A lysine on a loop of methionine--tRNA ligase from the Patescibacteria group meets both an acidic side chain and a serine of the antibody Fv studied here. Every structure and outcome below is computed, so statements about binding are predictions with no experiment behind them.

The target, possibly a single domain of the enzyme, reads: MISYEDFKKVDLKTATIEKAEAVEGSEKLVRLEINVGSEKRQIVAGVIKNYPPETLTGKQIIIVANLEPKKLMGLESQGMLLAVDSPDGPILLTPDKKVEDGAIIK

The starting heavy chain (HC) and light chain (LC) variable domains read: VH: EVQLQQSGAELVRPGALVKLSCKASGFSVIELPIHWVKQRPEQGLEWIGWIFLRKGRIIYDPRFRGKASITADTSSNTAYLQLSSLTSEDAAVYYCATDNYNSPISMAYWGQGTTLTVSA VL: DIQMTQSPSSLFASLGGKVTITCKASQDVEREVAWFQHKPGKGPRLLIHYGSFLVPGIPSRFSGSGSGRDYSFSISNLEPEDIATYYCLQSLGYITFGGGTKLEIK

The predicted pose of the binder on its target:
């Protein structure tokens, strides 16, 4: 079990995908430019099977905003989107209704 | 039912060229990628590349550029691996493989392998 | 290229026992890891995909786990038919294989 104080360490925010493109050398990764309200970021995510890049622009997602950046296929990923981990590939978590970018999730 | 049937064993001379085949059944070679994999006894498995006609793409591992050429013929439903300028390093078993049709499962189905021997 | 470091290179085990094989990727591969069984004279047989999902028709005594760079594969209740070489593979980038693990059973 974790405490509420432990949960509060995870900075969850909404974001809108502004641009999406396939990553060269991978049949799995998409490079995303996202708007988190106060800033814009790049996220690299393995969602292409269920989400061809052309279907992603304008979609809202939920991210962990305070993860250490990591590189995937030489591209910096500045956070992590939330998705259901399914055998048919990742399924994105999205707000049920349209919200502002950078909204706090609790 | 997805199946891949590979051509028979080959014995070739150094410097020669060989073309190996991989006939698909249960799917069209247009619909799924066809991968090629090399296995030498002490070296394990090495991915050579794949052809995915639906996406119009052929991709090679950099180590096999200039050595391997992957093609496919839709009328015969067959993929091919051509190896040029053969040396003893090319003597291996070569496999073709393809993905699952409706799931994100890479290299789910494999052919039986083709043994290539390069005589000195 | 993403390297897959597989260990051990060989194993001796008893019937009915359990073995575990590991693979470490040179970078995060986002669970795009599969495990294969290979017997002489036959093509490799896929057992586990996406790190932990058992392929339909494969006995449940085979299992996989892991995330990021670190992946494990286990066989419990070992049977004589499990004598084979086992490989991990990553498919996030250009496909690469671990060096293999030769399993012998007494």
């Amino acid at each position: 079990m974790i405490s509420y104080e432990d949960f509060k360490k995870v900075d969850l925010k909404t974001a809108t995908i502004e641009k999406a493109e396939a990553v060269e050398g991978s049949e799995k990764l998409v490079r995303l430019e996202i708007n988190v309200g106060s800033e814009k970021r790049q996220i690299v995510a393995g969602v292409i099977k269920n989400y061809p890049p052309e279907t992603l622009t304008g979609k809202q997602i939920i991210i962990v905003a305070n993860l250490e950046p990591k590189k995937l296929m030489g591209l910096e990923s500045q956070g992590m989107l939330l998705a259901v981990d399914s055998p048919d590939g990742p399924i994105l978590l999205t707000p049920d209704k349209k919200v502002e970018d950078g909204a706090i999730i609790k | 039912e997805v199946q891949l049937q590979q051509s028979g064993a080959e014995l070739v001379r150094p410097g020669a060229l060989v073309k190996l085949s991989c006939k698909a059944s249960g799917f069209s070679v247009i619909e799924l990628p066809i991968h090629w994999v090399k296995q030498r006894p002490e070296q394990g498995l090495e991915w050579i590349g794949w052809i995915f006609l639906r996406k119009g793409r052929i991709i090679y591992d950099p180590r096999f550029r200039g050595k391997a050429s992957i093609t496919a013929d839709t009328s015969s439903n067959t993929a091919y691996l051509q190896l040029s300028s053969l040396t003893s390093e090319d003597a291996a078993v070569y496999y073709c493989a393809t993905d699952n049709y409706n799931s994100p499962i890479s290299m789910a189905y494999w052919g039986q392998g083709t043994t290539l021997t390069v005589s000195a | 290229d993403i390297q897959m470091t597989q260990s051990p290179s060989s194993l001796f085990a008893s019937l009915g026992g359990k073995v575990t094989i590991t693979c470490k990727a040179s970078q995060d591969v986002e669970r795009e890891v599969a495990w294969f069984q290979h017997k002489p004279g036959k093509g490799p047989r896929l057992l586990i995909h996406y790190g932990s999902f058992l392929v339909p028709g494969i006995p449940s005594r085979f299992s996989g786990s892991g995330s990021g760079r670190d992946y494990s594969f286990s066989i419990s209740n070992l049977e004589p038919e499990d004598i084979a070489t086992y490989y991990c593979l990553q498919s996030l980038g250009y496909i690469t294989f671990g060096g293999g693990t030769k399993l012998e059973i007494k």

Numbering is sequential along each chain, and residues without an HC or LC label belong to the target. That lysine is Lys28, held by LC Glu32 and LC Ser91. Elsewhere, the LC touches Lys70, Leu72, Met73 and Asp85, while the HC gathers around Glu27. Each variant is built on the running best and compared with it, beginning with the starting design.

Changing LC Gly93 to Ala, in CDR-L3, ranks far worse. The glycine only grazes Gly25 and Met73, yet with alanine the complex has no reliable predicted arrangement. The loop may need a backbone shape that glycine adopts most easily.

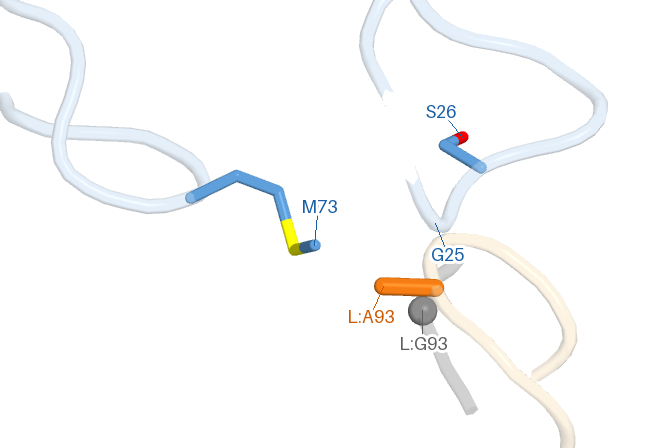
LC Gly93 to Ala near Gly25, Ser26 and Met73, with the old side chain gray, the new one orange and target residues blue. Here and below, any dashes link polar atoms that lie close in one sampled model; the description keeps to bonds found in a majority of the models.

With LC Ile95 to Tyr, further along that loop, predicted binding is essentially unchanged. Isoleucine makes no lasting target contact, and tyrosine merely brushes Lys28. The backbone of LC Ser91 gains a hydrogen bond to Lys28, but the starting design stays the running best.

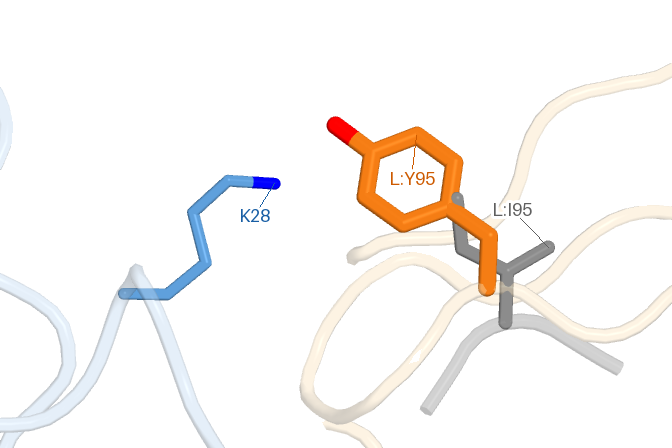
LC Ile95 to Tyr, shown with Lys28.

LC Ser91 to Asp, also in CDR-L3, ranks about the same. A salt bridge replaces the serine's hydrogen bond to Lys28, and LC Ile2 comes to rest on Met73. Burying a charge has a cost, which may offset the attraction, and the change is not kept.

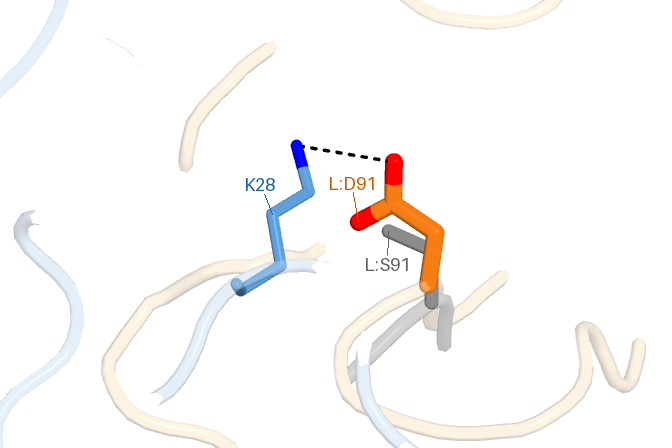
LC Ser91 to Asp beside Lys28.

Next door, LC Leu92 to Ile ranks worse. Leucine lies against Leu29 and hydrogen-bonds through its backbone to Ser26, whereas isoleucine leaves the binding mode uncertain. Branching closer to the backbone may fit this spot poorly.

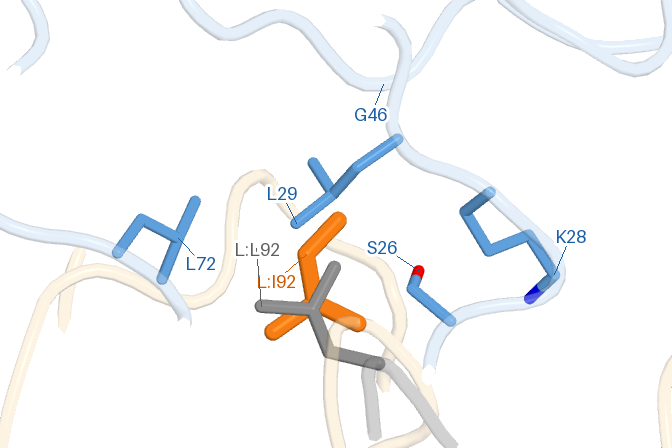
LC Leu92 to Ile among Ser26, Lys28, Leu29 and Leu72.

In CDR-L1, LC Glu32 to Arg sharply reduces predicted binding. Glutamate leans on Lys28 and pairs with its charge, but with arginine no dependable placement emerges. Repulsion between the positive side chains is a likely cause.

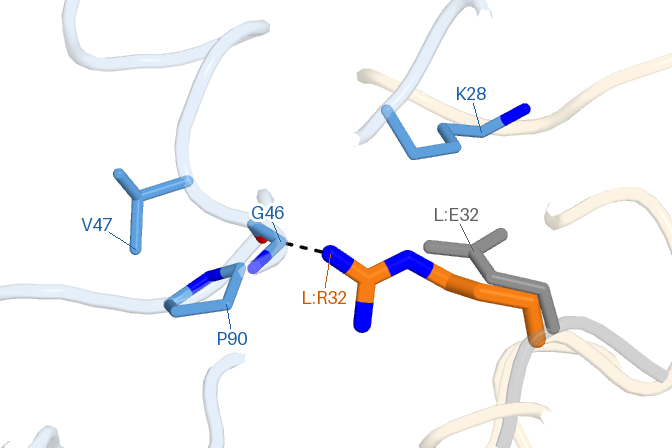
LC Glu32 to Arg near Lys28 and Gly46.

Changing LC Glu30 to Leu, in the same loop, improves predicted binding. Leucine gives up the salt bridge to Lys70 but still rests on Leu72. LC Tyr50 now reaches Pro90, and the LC Ser91 backbone bonds to Lys28. A hydrophobic partner for Leu72 seems worth more than the lost charge pair, and this variant becomes the running best.

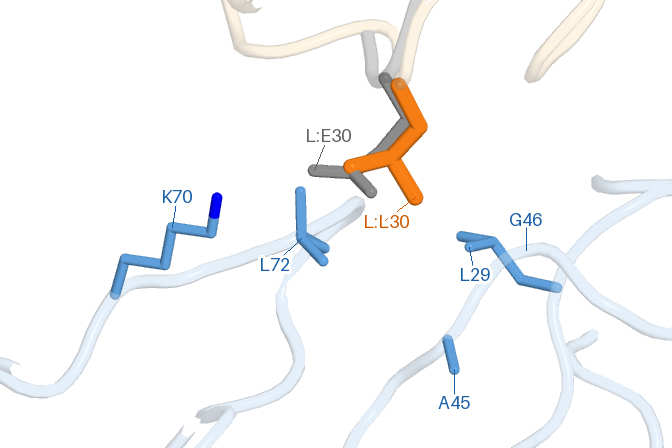
LC Glu30 to Leu with Leu29, Lys70 and Leu72.

Taking LC Leu30 to Met ranks worse. Methionine also touches Leu72, but LC Tyr50 loses Pro90. Hydrophobicity alone is apparently not enough, and the longer, more flexible chain may seat less snugly.

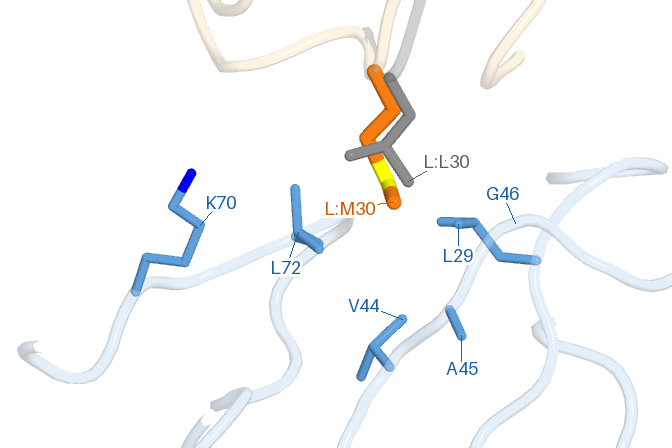
LC Leu30 to Met with Leu29, Ala45 and Leu72.

Pairing LC Ser91 to Tyr with LC Leu92 to Met reduces predicted binding. Tyrosine lies against Lys28 without the serine's hydrogen bonds, and LC Glu32 loses its salt bridge to that lysine. Methionine keeps Ser26 and Leu29 and trades Lys28 for Leu72 and Met73. Stripping Lys28 of polar partners may be the cost, though neither change is isolated.

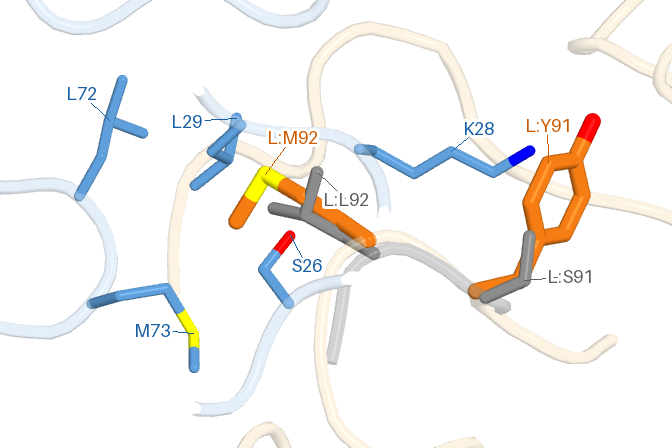
LC Ser91 to Tyr and LC Leu92 to Met around Lys28, Leu29, Leu72 and Met73.

HC Arg57 to Gln, in CDR-H2, together with LC Leu92 to Tyr ranks far worse. Glutamine lacks the charge that arginine offers Glu27, and tyrosine puts a ring where leucine nestles against Lys28 and Leu29. The complex has no convincing predicted geometry, and either change could be responsible.

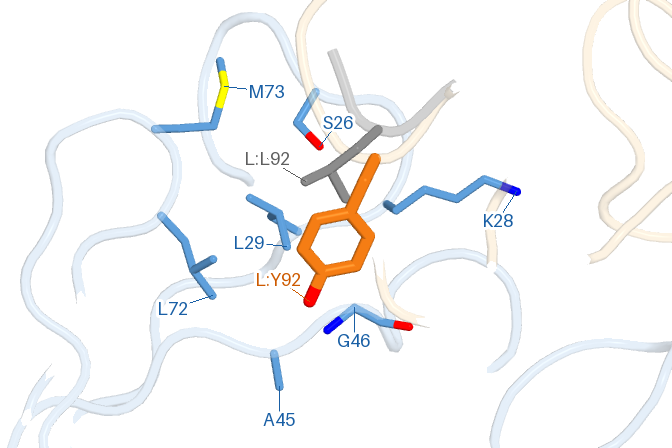
LC Leu92 to Tyr among Ser26, Lys28, Leu29 and Met73.

Combining LC Ser91 to Asp with LC Ile95 to Tyr ranks better. Aspartate keeps the backbone hydrogen bond to Lys28 and turns the side-chain bond into a salt bridge. Tyrosine has no stable target contact, while LC Gln27 settles against Met73. Each change was neutral alone in the starting design, so the gain may depend on their pairing or on LC Leu30. Both enter the running best.

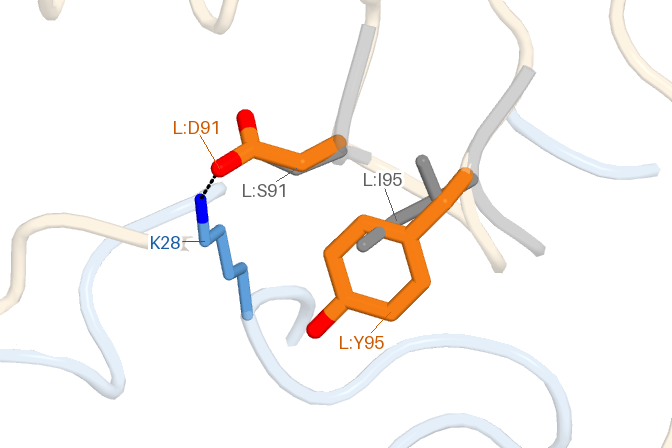
LC Ser91 to Asp and LC Ile95 to Tyr, shown with Lys28.

Predicted binding is reduced by LC Leu30 to Val. Both side chains touch Leu72, so the contacts do not explain the drop. The shorter valine may fill the space less completely.

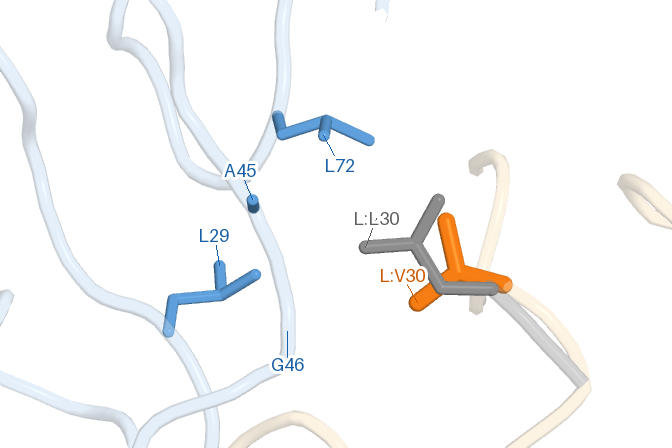
LC Leu30 to Val near Leu29, Ala45 and Leu72.

LC Asp91 to Tyr ranks far worse. The ring touches Lys28, as does LC Leu92 now, but the salt bridge and backbone hydrogen bond disappear. Packing is also lost between LC Gln27 and Met73, LC Arg31 and Asp85, and LC Tyr50 and Pro90. This suggests that the ring both deprives the lysine of a polar partner and unsettles the wider interface.

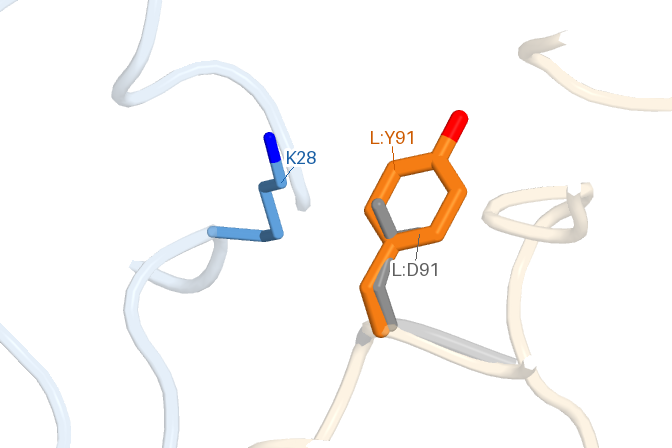
LC Asp91 to Tyr beside Lys28.

With LC Leu92 to Trp, predicted binding falls steeply. Leucine's fit against Ser26 and Leu29 gives way to a complex that cannot be placed with confidence. The indole ring is probably too large for the space.

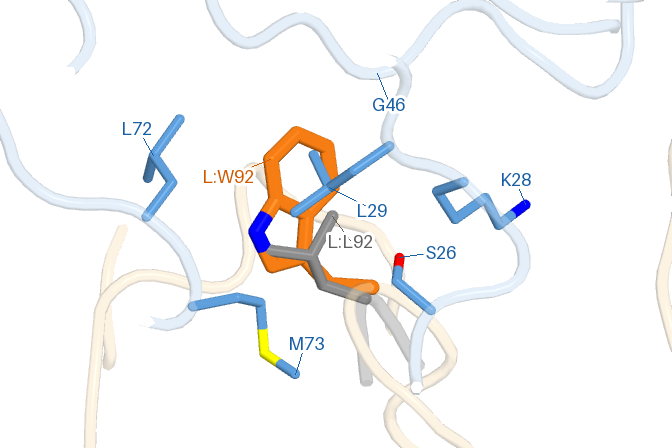
LC Leu92 to Trp among Ser26, Leu29, Leu72 and Met73.

LC Asp28 to Glu, in CDR-L1, together with LC Asp91 to Glu leaves predicted binding about level. LC Glu91 preserves the bonds to Lys28. LC Glu28 stays on Leu72 but loses the salt bridge to Lys70, and LC Ile2 and LC Gln27 no longer pack against Met73. These lost contacts seem to matter little, unless the changes offset each other. The aspartates stay.

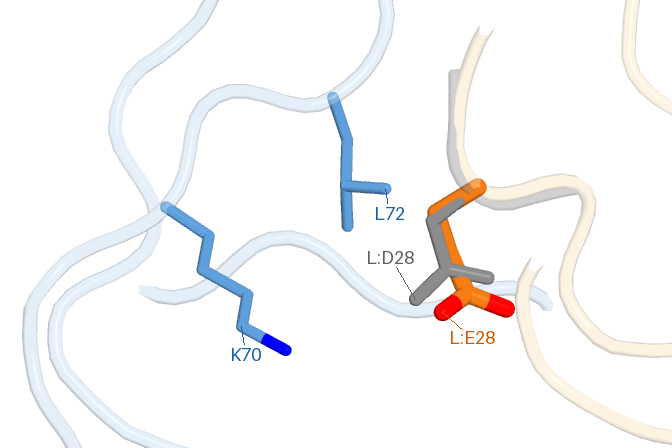
LC Asp28 to Glu with Lys70 and Leu72.

Changing LC Leu30 to Arg ranks far worse. Arginine still touches Leu72, but LC Asp28 slips off that residue, LC Gln27 stops packing on Met73, and LC Tyr50 leaves Pro90. A long, positive side chain probably suits neither the hydrophobic surface nor nearby Lys70.

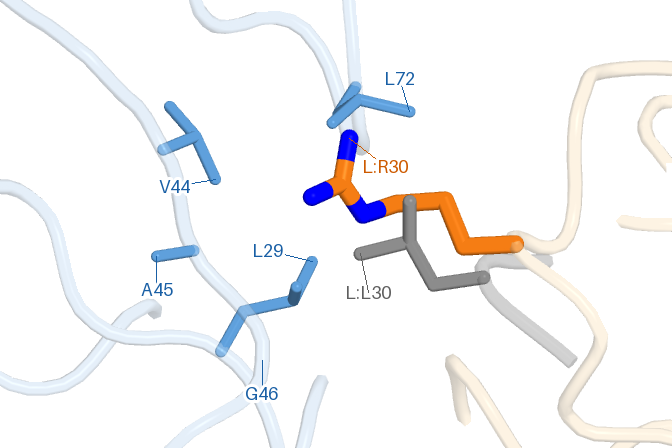
LC Leu30 to Arg near Leu29, Ala45 and Leu72.

When LC Leu92 to Thr accompanies LC Gly93 to Tyr, predicted binding is greatly reduced. Threonine retains the contacts with Ser26 and Leu29, and tyrosine presses on Leu29 and Met73 where glycine hardly reached the target. The contacts do not account for the loss. Earlier single changes at both positions fared poorly, so either could contribute.

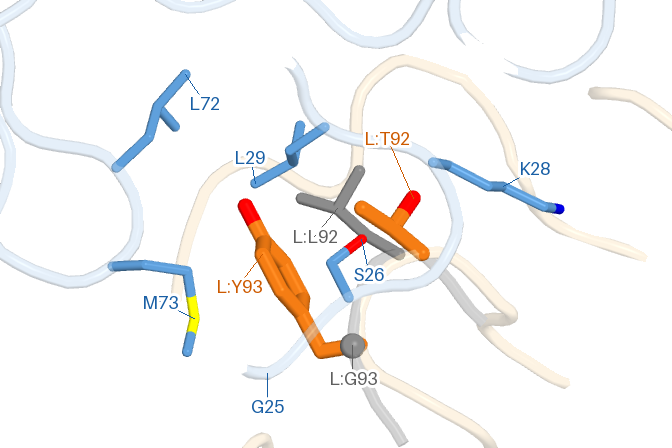
LC Leu92 to Thr and LC Gly93 to Tyr near Gly25, Ser26, Leu29 and Met73.

LC Glu32 to Tyr ranks better. In the running best, the glutamate forms salt bridges with Lys28 and Lys49. Tyrosine surrenders these, but lies against Lys28 and Gly46 and hydrogen-bonds to the Gly46 backbone, while LC Leu92 gains Met73. With LC Asp91 already pairing with Lys28, a neutral ring may serve better here than another acid. The change joins the running best.

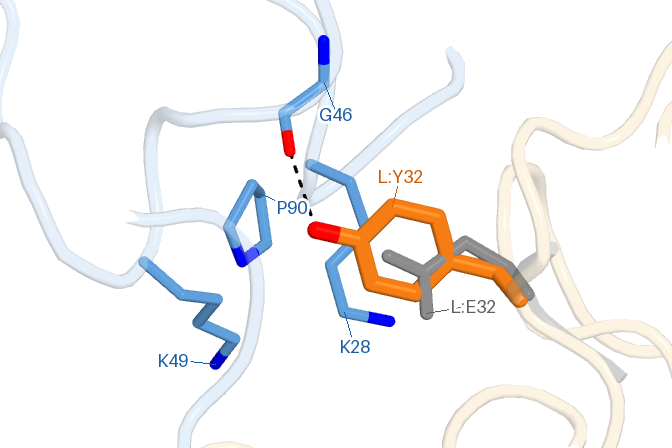
LC Glu32 to Tyr with Lys28, Gly46 and Lys49.

In CDR-L2, LC Tyr50 to Lys reduces predicted binding. Tyrosine hydrogen-bonds to Asp85 and spreads across Asp85, Gly89 and Pro90. Lysine offers only a salt bridge to Asp85, and LC Arg31 stops packing against that residue. The charge pair apparently cannot replace the ring's broad coverage, so tyrosine stays.

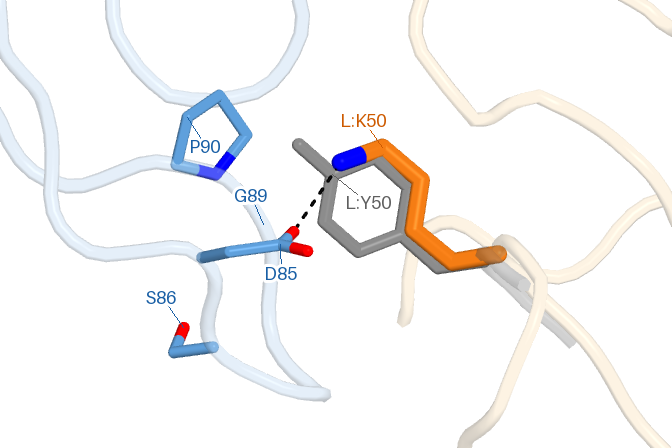
LC Tyr50 to Lys with Asp85, Gly89 and Pro90.

The best design overall carries LC Glu30 to Leu, LC Glu32 to Tyr, LC Ser91 to Asp and LC Ile95 to Tyr. It ranks far better than the start, and its interface is predicted with confidence.

Its sequences are: VH: EVQLQQSGAELVRPGALVKLSCKASGFSVIELPIHWVKQRPEQGLEWIGWIFLRKGRIIYDPRFRGKASITADTSSNTAYLQLSSLTSEDAAVYYCATDNYNSPISMAYWGQGTTLTVSA VL: DIQMTQSPSSLFASLGGKVTITCKASQDVLRYVAWFQHKPGKGPRLLIHYGSFLVPGIPSRFSGSGSGRDYSFSISNLEPEDIATYYCLQDLGYYTFGGGTKLEIK

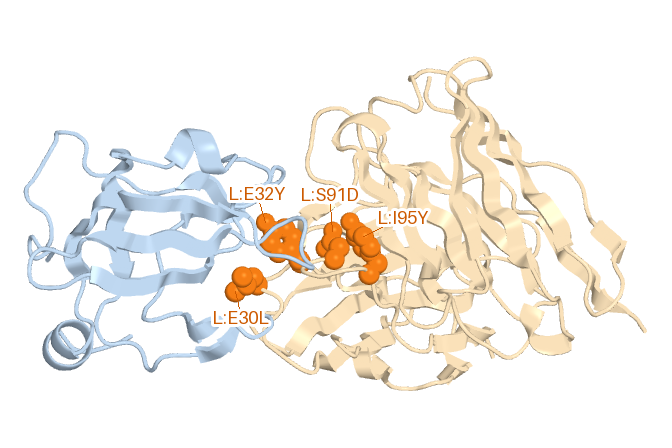
The final complex, with the target pale blue, the binder pale orange and side chains that differ from the start as orange spheres.

Against this target, the predictions favor an acid at LC 91 for Lys28, flanked by tyrosine at LC 32 reaching Gly46. They favor leucine at LC 30 against Leu72 and at LC 92 against Leu29, glycine at LC 93, and tyrosine at LC 50 across Asp85 and Pro90. LC Tyr95 accompanies a gain but has no clear role in contact. HC Trp50, HC Lys55, HC Arg57 and LC Tyr94 surround Glu27, and LC Arg31 pairs with Asp85, though none is tested alone.

The predictions disfavor arginine at LC 30 or LC 32, lysine at LC 50, large rings at LC 91 or LC 92, and replacing LC Gly93. Even close hydrophobic relatives of the favored leucines rank worse, so shape appears to count as much as chemical class, and a salt bridge can be worth trading for a closer fit.